# Side-chain replacements in a nanobody against a LuxR-type protein

The target, an HTH LuxR-type domain-containing protein: MELVKHSEHDEALANTIKALATVELPRQFSALVRGLAAFDNLIIIAYHGEHRPTVLYREFTDPVVYLPMDNQYLGGAYLLDPFYHEHLKGDVRGVRRLMDVAPDHFRRTHYYNNYYKQTTLLDEVAVFATITNNITLTACFGRDRSSGSSFGKREIQALRRHEMSLSALLETHWRDYRCQDAAGASSEPLEKRLREALEQEHGIRLSPRQAEVALFILRGHSSLAIGLHLEVSTQTVKVFRRQLYAKCNISSQAELFALLMPLFARLTAHG

The starting nanobody (VHH): DVQLQASGGGSVQAGGSLRLSCVASQNVFRFGDTGWYRQVPGSQRERVALIFGDSTDYAGSVEGRFTISRDNAKNSIYLQMNNLKPEDSAVYYCRATARGDYWGQGTQVTVSS

Computed backbone of the complex, before any changes:
Amino acid sequence: MELVKHSEHDEALANTIKALATVELPRQFSALVRGLAAFDNLIIIAYHGEHRPTVLYREFTDPVVYLPMDNQYLGGAYLLDPFYHEHLKGDVRGVRRLMDVAPDHFRRTHYYNNYYKQTTLLDEVAVFATITNNITLTACFGRDRSSGSSFGKREIQALRRHEMSLSALLETHWRDYRCQDAAGASSEPLEKRLREALEQEHGIRLSPRQAEVALFILRGHSSLAIGLHLEVSTQTVKVFRRQLYAKCNISSQAELFALLMPLFARLTAHG
Amino acid sequence: DVQLQASGGGSVQAGGSLRLSCVASQNVFRFGDTGWYRQVPGSQRERVALIFGDSTDYAGSVEGRFTISRDNAKNSIYLQMNNLKPEDSAVYYCRATARGDYWGQGTQVTVSS
Repeated sequence: MELVKHSEHDEALANTIKALATVELPRQFSALVRGLAAFDNLIIIAYHGEHRPTVLYREFTDPVVYLPMDNQYLGGAYLLDPFYHEHLKGDVRGVRRLMDVAPDHFRRTHYYNNYYKQTTLLDEVAVFATITNNITLTACFGRDRSSGSSFGKREIQALRRHEMSLSALLETHWRDYRCQDAAGASSEPLEKRLREALEQEHGIRLSPRQAEVALFILRGHSSLAIGLHLEVSTQTVKVFRRQLYAKCNISSQAELFALLMPLFARLTAHG
Repeated sequence: DVQLQASGGGSVQAGGSLRLSCVASQNVFRFGDTGWYRQVPGSQRERVALIFGDSTDYAGSVEGRFTISRDNAKNSIYLQMNNLKPEDSAVYYCRATARGDYWGQGTQVTVSS
């Protein structure tokens, strides 16, 4: 039994290596990972700085999982995805499970309760590979409504035992990946561009700190966690939140989401 | 390197039809996302139609009028555009994201009243 599994894994790895630099690589990579863990869907995404991500491959049992991808996720909701934030850390590789890296109030967010629930996803694990200069490849494996269950501990352990080779396959295959939008992209941080867009389109002038707080709220950080990030008391964060909401003339995160998401869509659009 | 060649644009009267074609130098439409985008000068490029797996997705403004299709044997995708309106006038770009992110050079569509 165990010897047969090692031989099958080695053969699948060899098939994946032979597929490097061909359009067949993602399908062979999927087959390799199926020997380690069962999954209902796979999406491979390239993140480049804060720019709109590129979907490089999709595989699914039920297309419902990716129906909101093109209008919602790529249209700006990716800015709120915990996996996107792992990319922003730079030099990321190996396996991450979504709920292990998600902020403490992630399940209370408008992103989770609207976008994420539309996908029918129950669990996600991703293999990360850093290419160059803020380009990160993520191969996200999901359990959705099709199977109705999450990944087991043994499956996660199997993925982690092979995480460096899985990351290396992605890195090697996409080593020469280039983002066509990079040449015309703004070099300014998204936070600054967001503040400028808010002022231009809505007459709302946020301080840099208020814009940071707005992003932390949408991502699902508690006031305690925001205070730790900003090195201020929880009470100070509550004051910033109240000031932010007053300036925006809103009273809820859902209204903050509705205000900011159209701006994100324009700031990340193909030019 | 992968090259996408878009063609089939032109001038047509409102209510008319056009068929756009995009041929790839390699087999990149079988996997990954493939689709058509359009851009009016001074505006952002917008998605028109997308194929992913066996599924399609259309912008609301073209649904029911435009049909995307794929012929993997010819390394090609197509956009059938029916009942064209002046607001459909734009440069149309094909895109493939298999192995990388590739765009065609664009083909102009002009719809006159």

Both chains are numbered sequentially, without antibody numbering conventions. The site on the target included a strand (T54 to F60), a loop and helix (A21 to R27), helical D70 and N71, and the stretch from H173 to R178. Every structure here was computed, and every binding outcome was predicted from those structures rather than measured. Each variant was made from, and compared with, the best design up to that point, called the working design.

## R99L

For the R99L variant, the interface was predicted to bind better than the starting one. In the binder's CDR3, arginine had rested against target A21, whereas leucine lay against T22 and V23. A nonpolar side chain probably suited this uncharged loop better. R99L entered the working design.

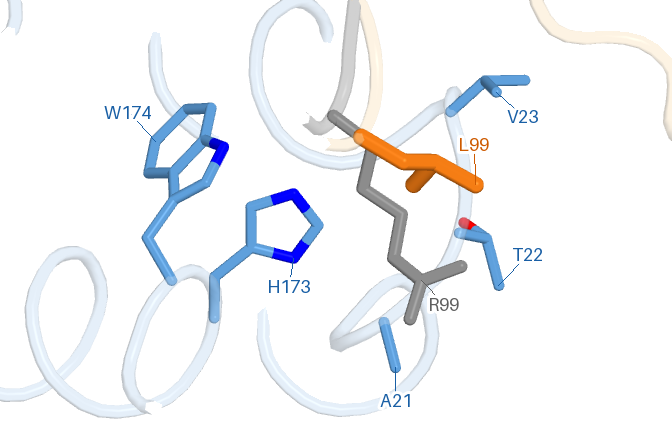
R99L near target A21, T22 and V23, with the old side chain gray, the new one orange and target residues blue. These views use one predicted model apiece and draw its polar contacts as dashes; only those that persist from model to model count as bonds in the text.

## T97Q

Scoring T97Q suggested much poorer binding. This CDR3 threonine had touched target T54 and L56 and hydrogen-bonded to the V55 backbone. Glutamine yielded no reliable model of the complex, perhaps because it was too long to sit so near the strand.

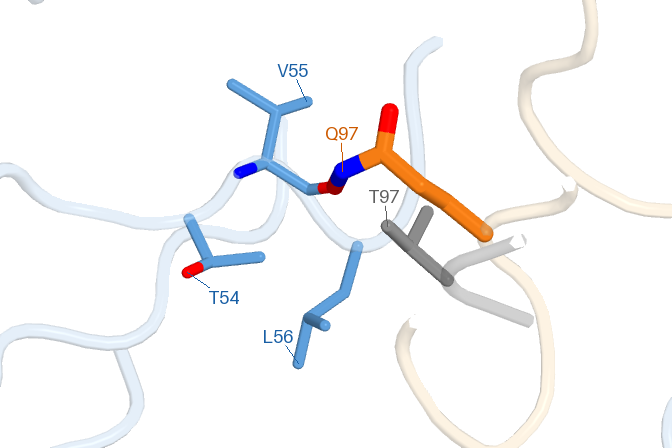
T97Q beside target T54, V55 and L56.

## G32R

According to the prediction, G32R bound far worse than the working design. The CDR1 glycine had only grazed target L56 and Y57, and the arginine variant could not be placed with confidence. There may have been little room for a side chain.

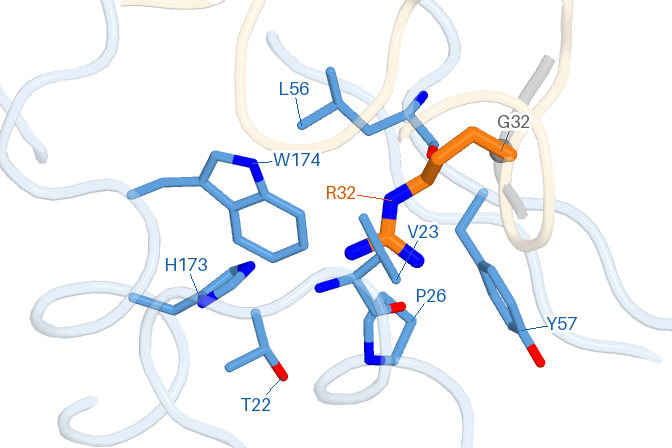
G32R laid onto the earlier pose, near target P26, L56 and Y57.

## D57H

The affinity predicted for D57H fell far below that of the working design. The CDR2 aspartate lay near target D70, so removing its negative charge might have seemed helpful. Yet histidine gave no dependable binding arrangement, a result the contacts did not explain.

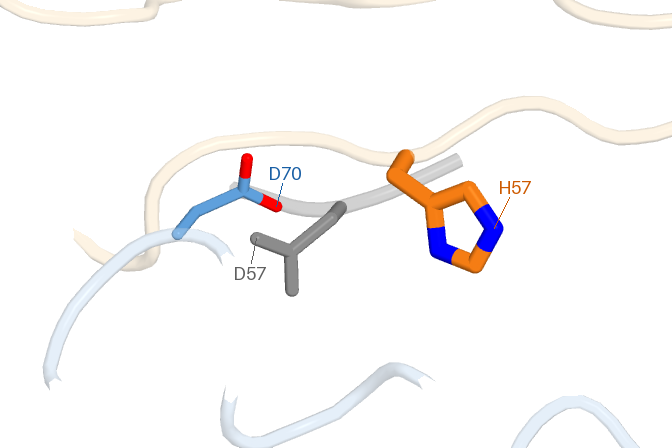
D57H near target D70.

## F52E

For F52E, the modelled interface bound far worse. The CDR2 phenylalanine had lain against target R58 and F60. Glutamate could in principle pair with arginine, but no convincing complex emerged, suggesting that the ring's broad surface mattered more.

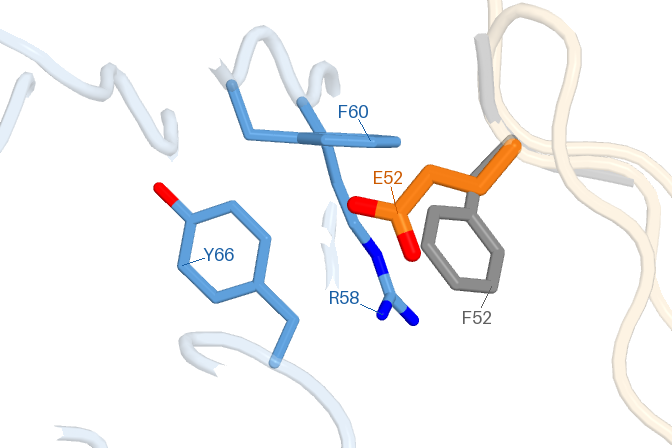
F52E laid onto the earlier pose, near target R58, F60 and Y66.

## T97S

Scoring T97S pointed to poorer binding. Serine kept contact with target L56 but lost T54, and its hydrogen bond moved from the V55 backbone to that of L56. New backbone hydrogen bonds joined binder S97 to target W174 and binder D33 to target L56, while binder D101 stopped packing against T54. Considering glutamine too, threonine's compact, branched shape seemed to fit best.

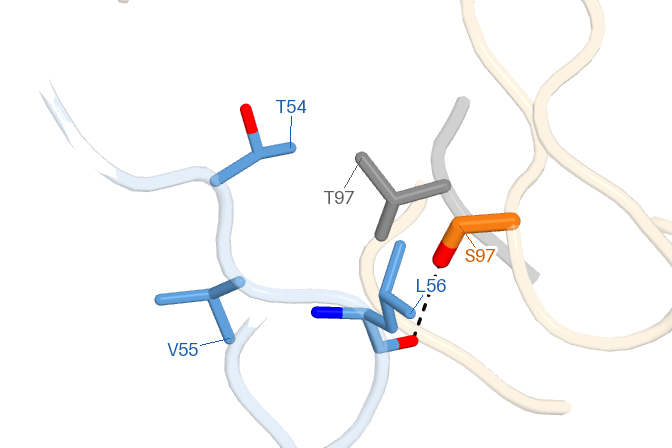
T97S beside target T54, V55 and L56.

## D33W

According to the prediction, D33W bound far worse than the working design. This CDR1 aspartate had touched target V55 and formed a salt bridge with R58, though it also lay near negatively charged D70. Tryptophan left the complex unresolved. Lost charge, added bulk or both could have been responsible.

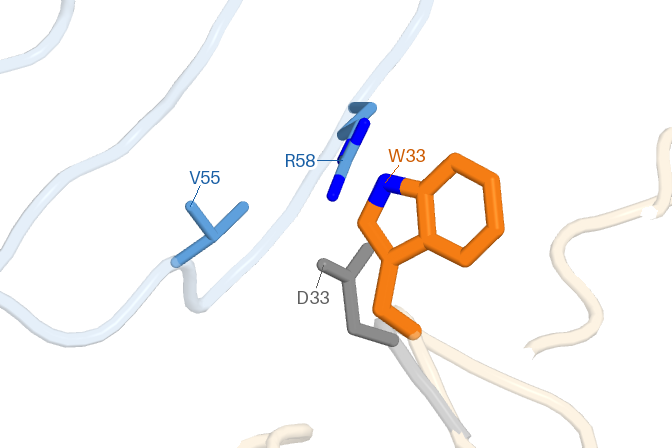
D33W laid onto the earlier pose, near target V55 and R58.

## F52I

The computed affinity of F52I trailed that of the working design by a wide margin. Isoleucine still met target R58 but no longer reached F60. A nonpolar side chain was apparently not enough at this CDR2 position.

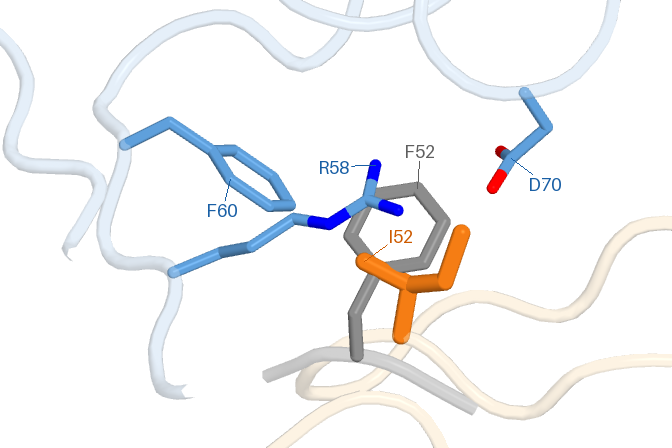
F52I near target R58, F60 and D70.

## D101L

For D101L, the interface was predicted to bind better. The CDR3 aspartate had hydrogen-bonded to target T54 and, through its backbone, to Q180, while also touching Y177. Leucine kept only the Y177 contact, plausibly a better match for that aromatic ring.

Nearby, binder D33 gained a backbone hydrogen bond with target L56. Binder T97 exchanged its bond to the V55 backbone for one to L56 and added a backbone bond to W174. Similar bonds had appeared with T97S, so they alone did not guarantee a gain. D101L joined R99L in the working design.

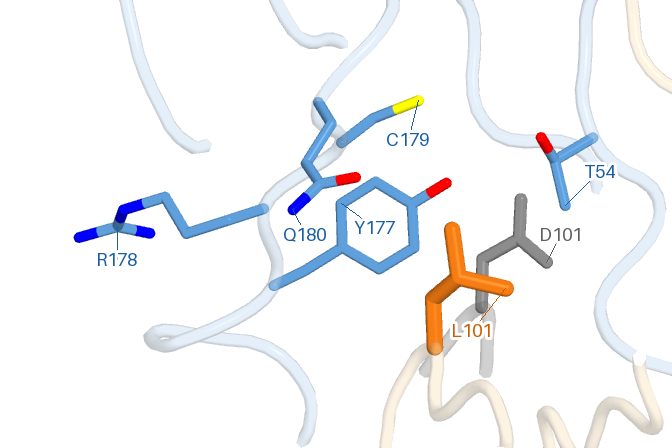
D101L near target T54, Y177 and Q180.

## F31N

Scoring F31N suggested essentially unchanged binding. The CDR1 phenylalanine had covered target V23, E24 and R27. Asparagine lost R27 but still touched V23, and it hydrogen-bonded to E24 and the V23 backbone. The ring appeared dispensable, although the working design kept it.

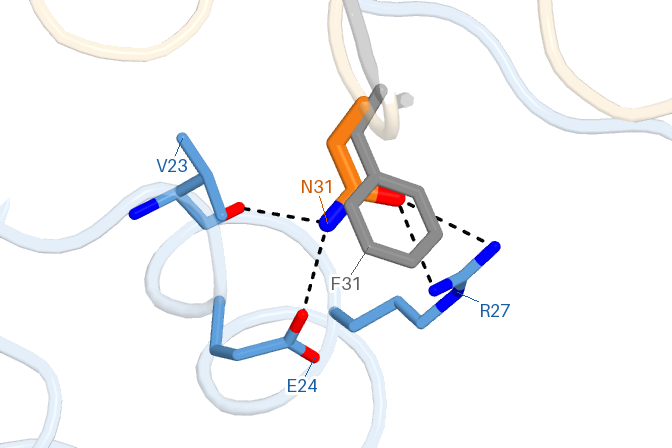
F31N beside target V23, E24 and R27.

## D33N

According to the prediction, D33N bound far worse than the working design, and no trustworthy placement was found. Asparagine is about the size of aspartate but cannot form the salt bridge with target R58. Lost charge therefore offered a common explanation for this variant and D33W.

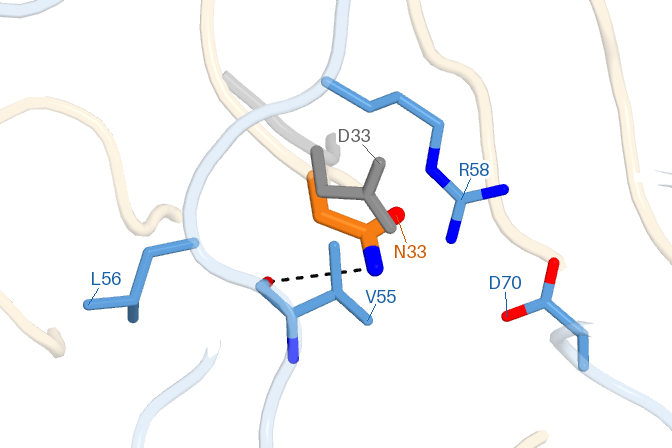
D33N near target V55, L56, R58 and D70.

## A98V

The predicted affinity of A98V exceeded that of the working design. Valine preserved this CDR3 residue's contact with target V23 and its backbone hydrogen bond to H173, and it also reached P26. Its extra methyl groups probably filled a small nonpolar space. A98V was carried forward with R99L/D101L.

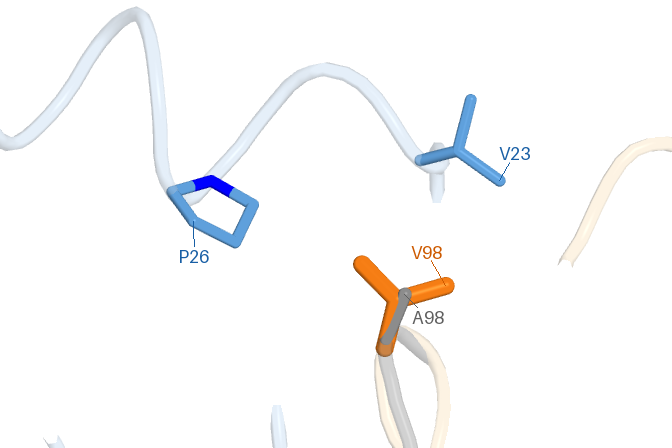
A98V beside target V23 and P26.

## G100L

For G100L, the computed interface bound far worse. The CDR3 glycine had only brushed target W174 and Y177, whereas leucine pressed against D176 and Y177. Binder L99 gained a backbone hydrogen bond to W174, but binder L101 lost Y177, and the backbone bonds from binder D33 to L56 and binder T97 to W174 disappeared. The added side chain seemed to displace its neighbours.

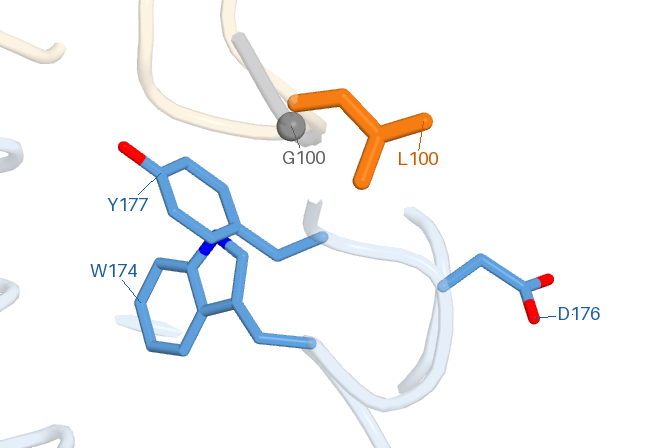
G100L near target W174, D176 and Y177.

## F31M

Scoring F31M indicated about the same binding. Methionine touched only target R27, giving up phenylalanine's contacts with V23 and E24. As with asparagine, this CDR1 position appeared tolerant, and the replacement was not adopted.

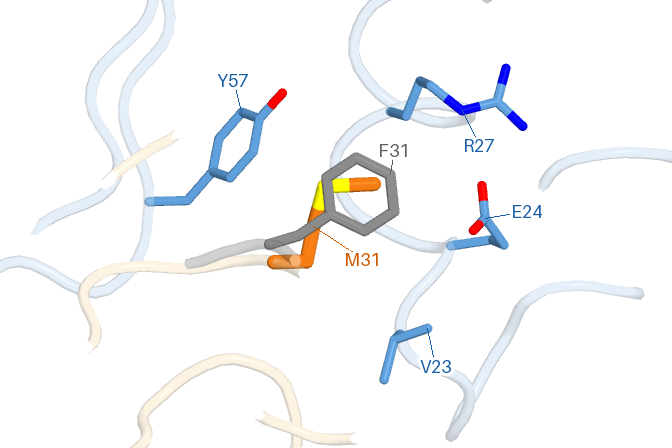
F31M near target V23, E24, R27 and Y57.

## F52L

According to the prediction, F52L bound far worse than the working design. Leucine touched both target R58 and F60, as phenylalanine had, and binder L101 gained contact with T54, so the contacts alone did not explain the drop. All the replacements at binder position 52 lacked a flat aromatic face, which may have been what those neighbours needed.

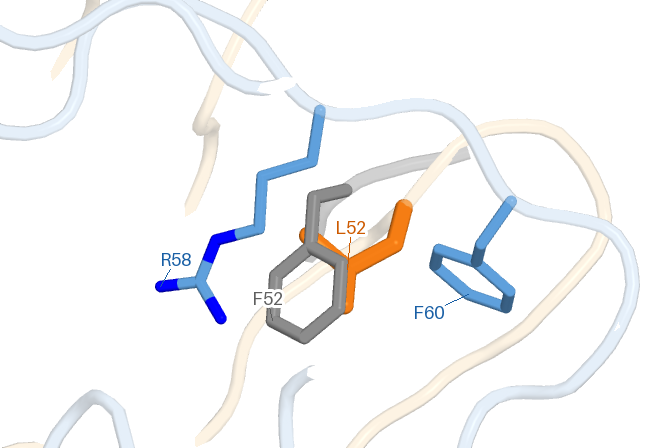
F52L beside target R58 and F60.

## V98I

The affinity predicted for V98I roughly equalled that of the working design. Isoleucine kept valine's contacts with target V23, P26 and H173. Elsewhere, binder D57 came against target D70, and binder R30 lost its salt bridge with E24. The extra carbon brought no net benefit, and valine stayed.

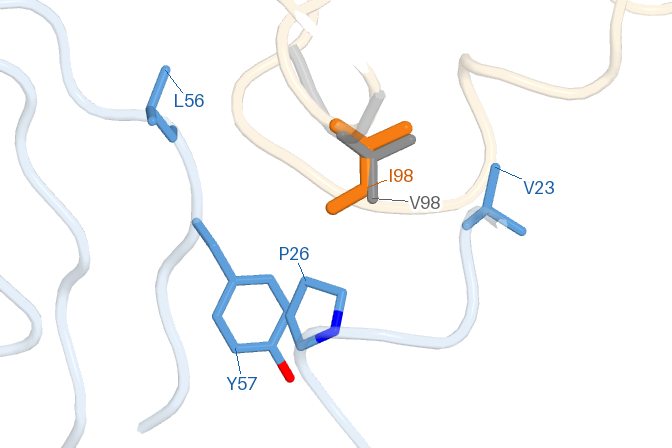
V98I near target V23, P26, L56 and Y57.

## G32L

For G32L, the interface was predicted to bind far worse. Leucine only skimmed target P26, L56 and Y57. Although some contacts formed elsewhere, backbone hydrogen bonds were lost from binder D33, T97 and V98 to target L56, W174 and H173, respectively. As with arginine, a bulky side chain here probably prevented close approach.

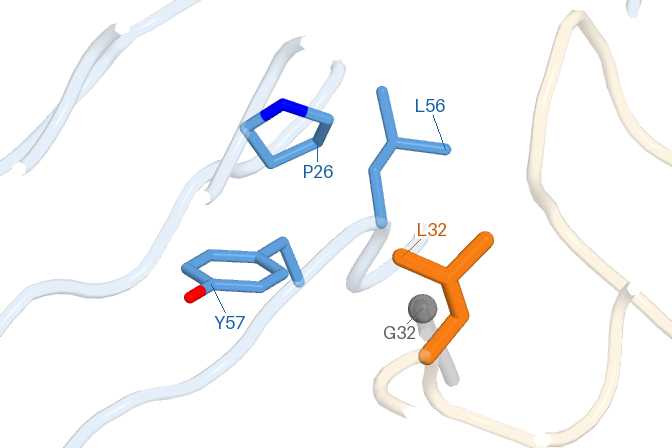
G32L near target P26, L56 and Y57.

## The final design and the target's preferences

The best design overall was A98V/R99L/D101L: DVQLQASGGGSVQAGGSLRLSCVASQNVFRFGDTGWYRQVPGSQRERVALIFGDSTDYAGSVEGRFTISRDNAKNSIYLQMNNLKPEDSAVYYCRATVLGLYWGQGTQVTVSS

Its interface was modelled with confidence, and it was predicted to bind far better than the starting nanobody.

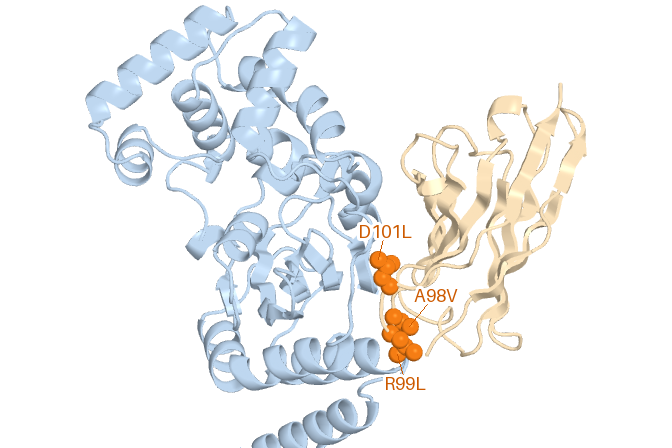
The final complex, with the target pale blue, the binder pale orange and side chains that differ from the start as orange spheres.

The predictions favored medium-sized nonpolar side chains in the binder's CDR3: valine or isoleucine at 98 against target V23 and P26, leucine at 99 against A21 to V23, and leucine at 101 against Y177. They also favored keeping the binder's negative D33 for target R58, its aromatic F52 for R58 and F60, and its short, branched T97 beside the strand at L56. Binder position 31 accepted both polar and nonpolar replacements.

The changes to avoid, by these predictions, were bulky side chains at binder G32 or G100, loss of the charge at D33 or the ring at F52, and a longer or smaller residue at T97. Histidine at binder position 57 was also disfavored, even though the aspartate it replaced sat beside a like charge on the target.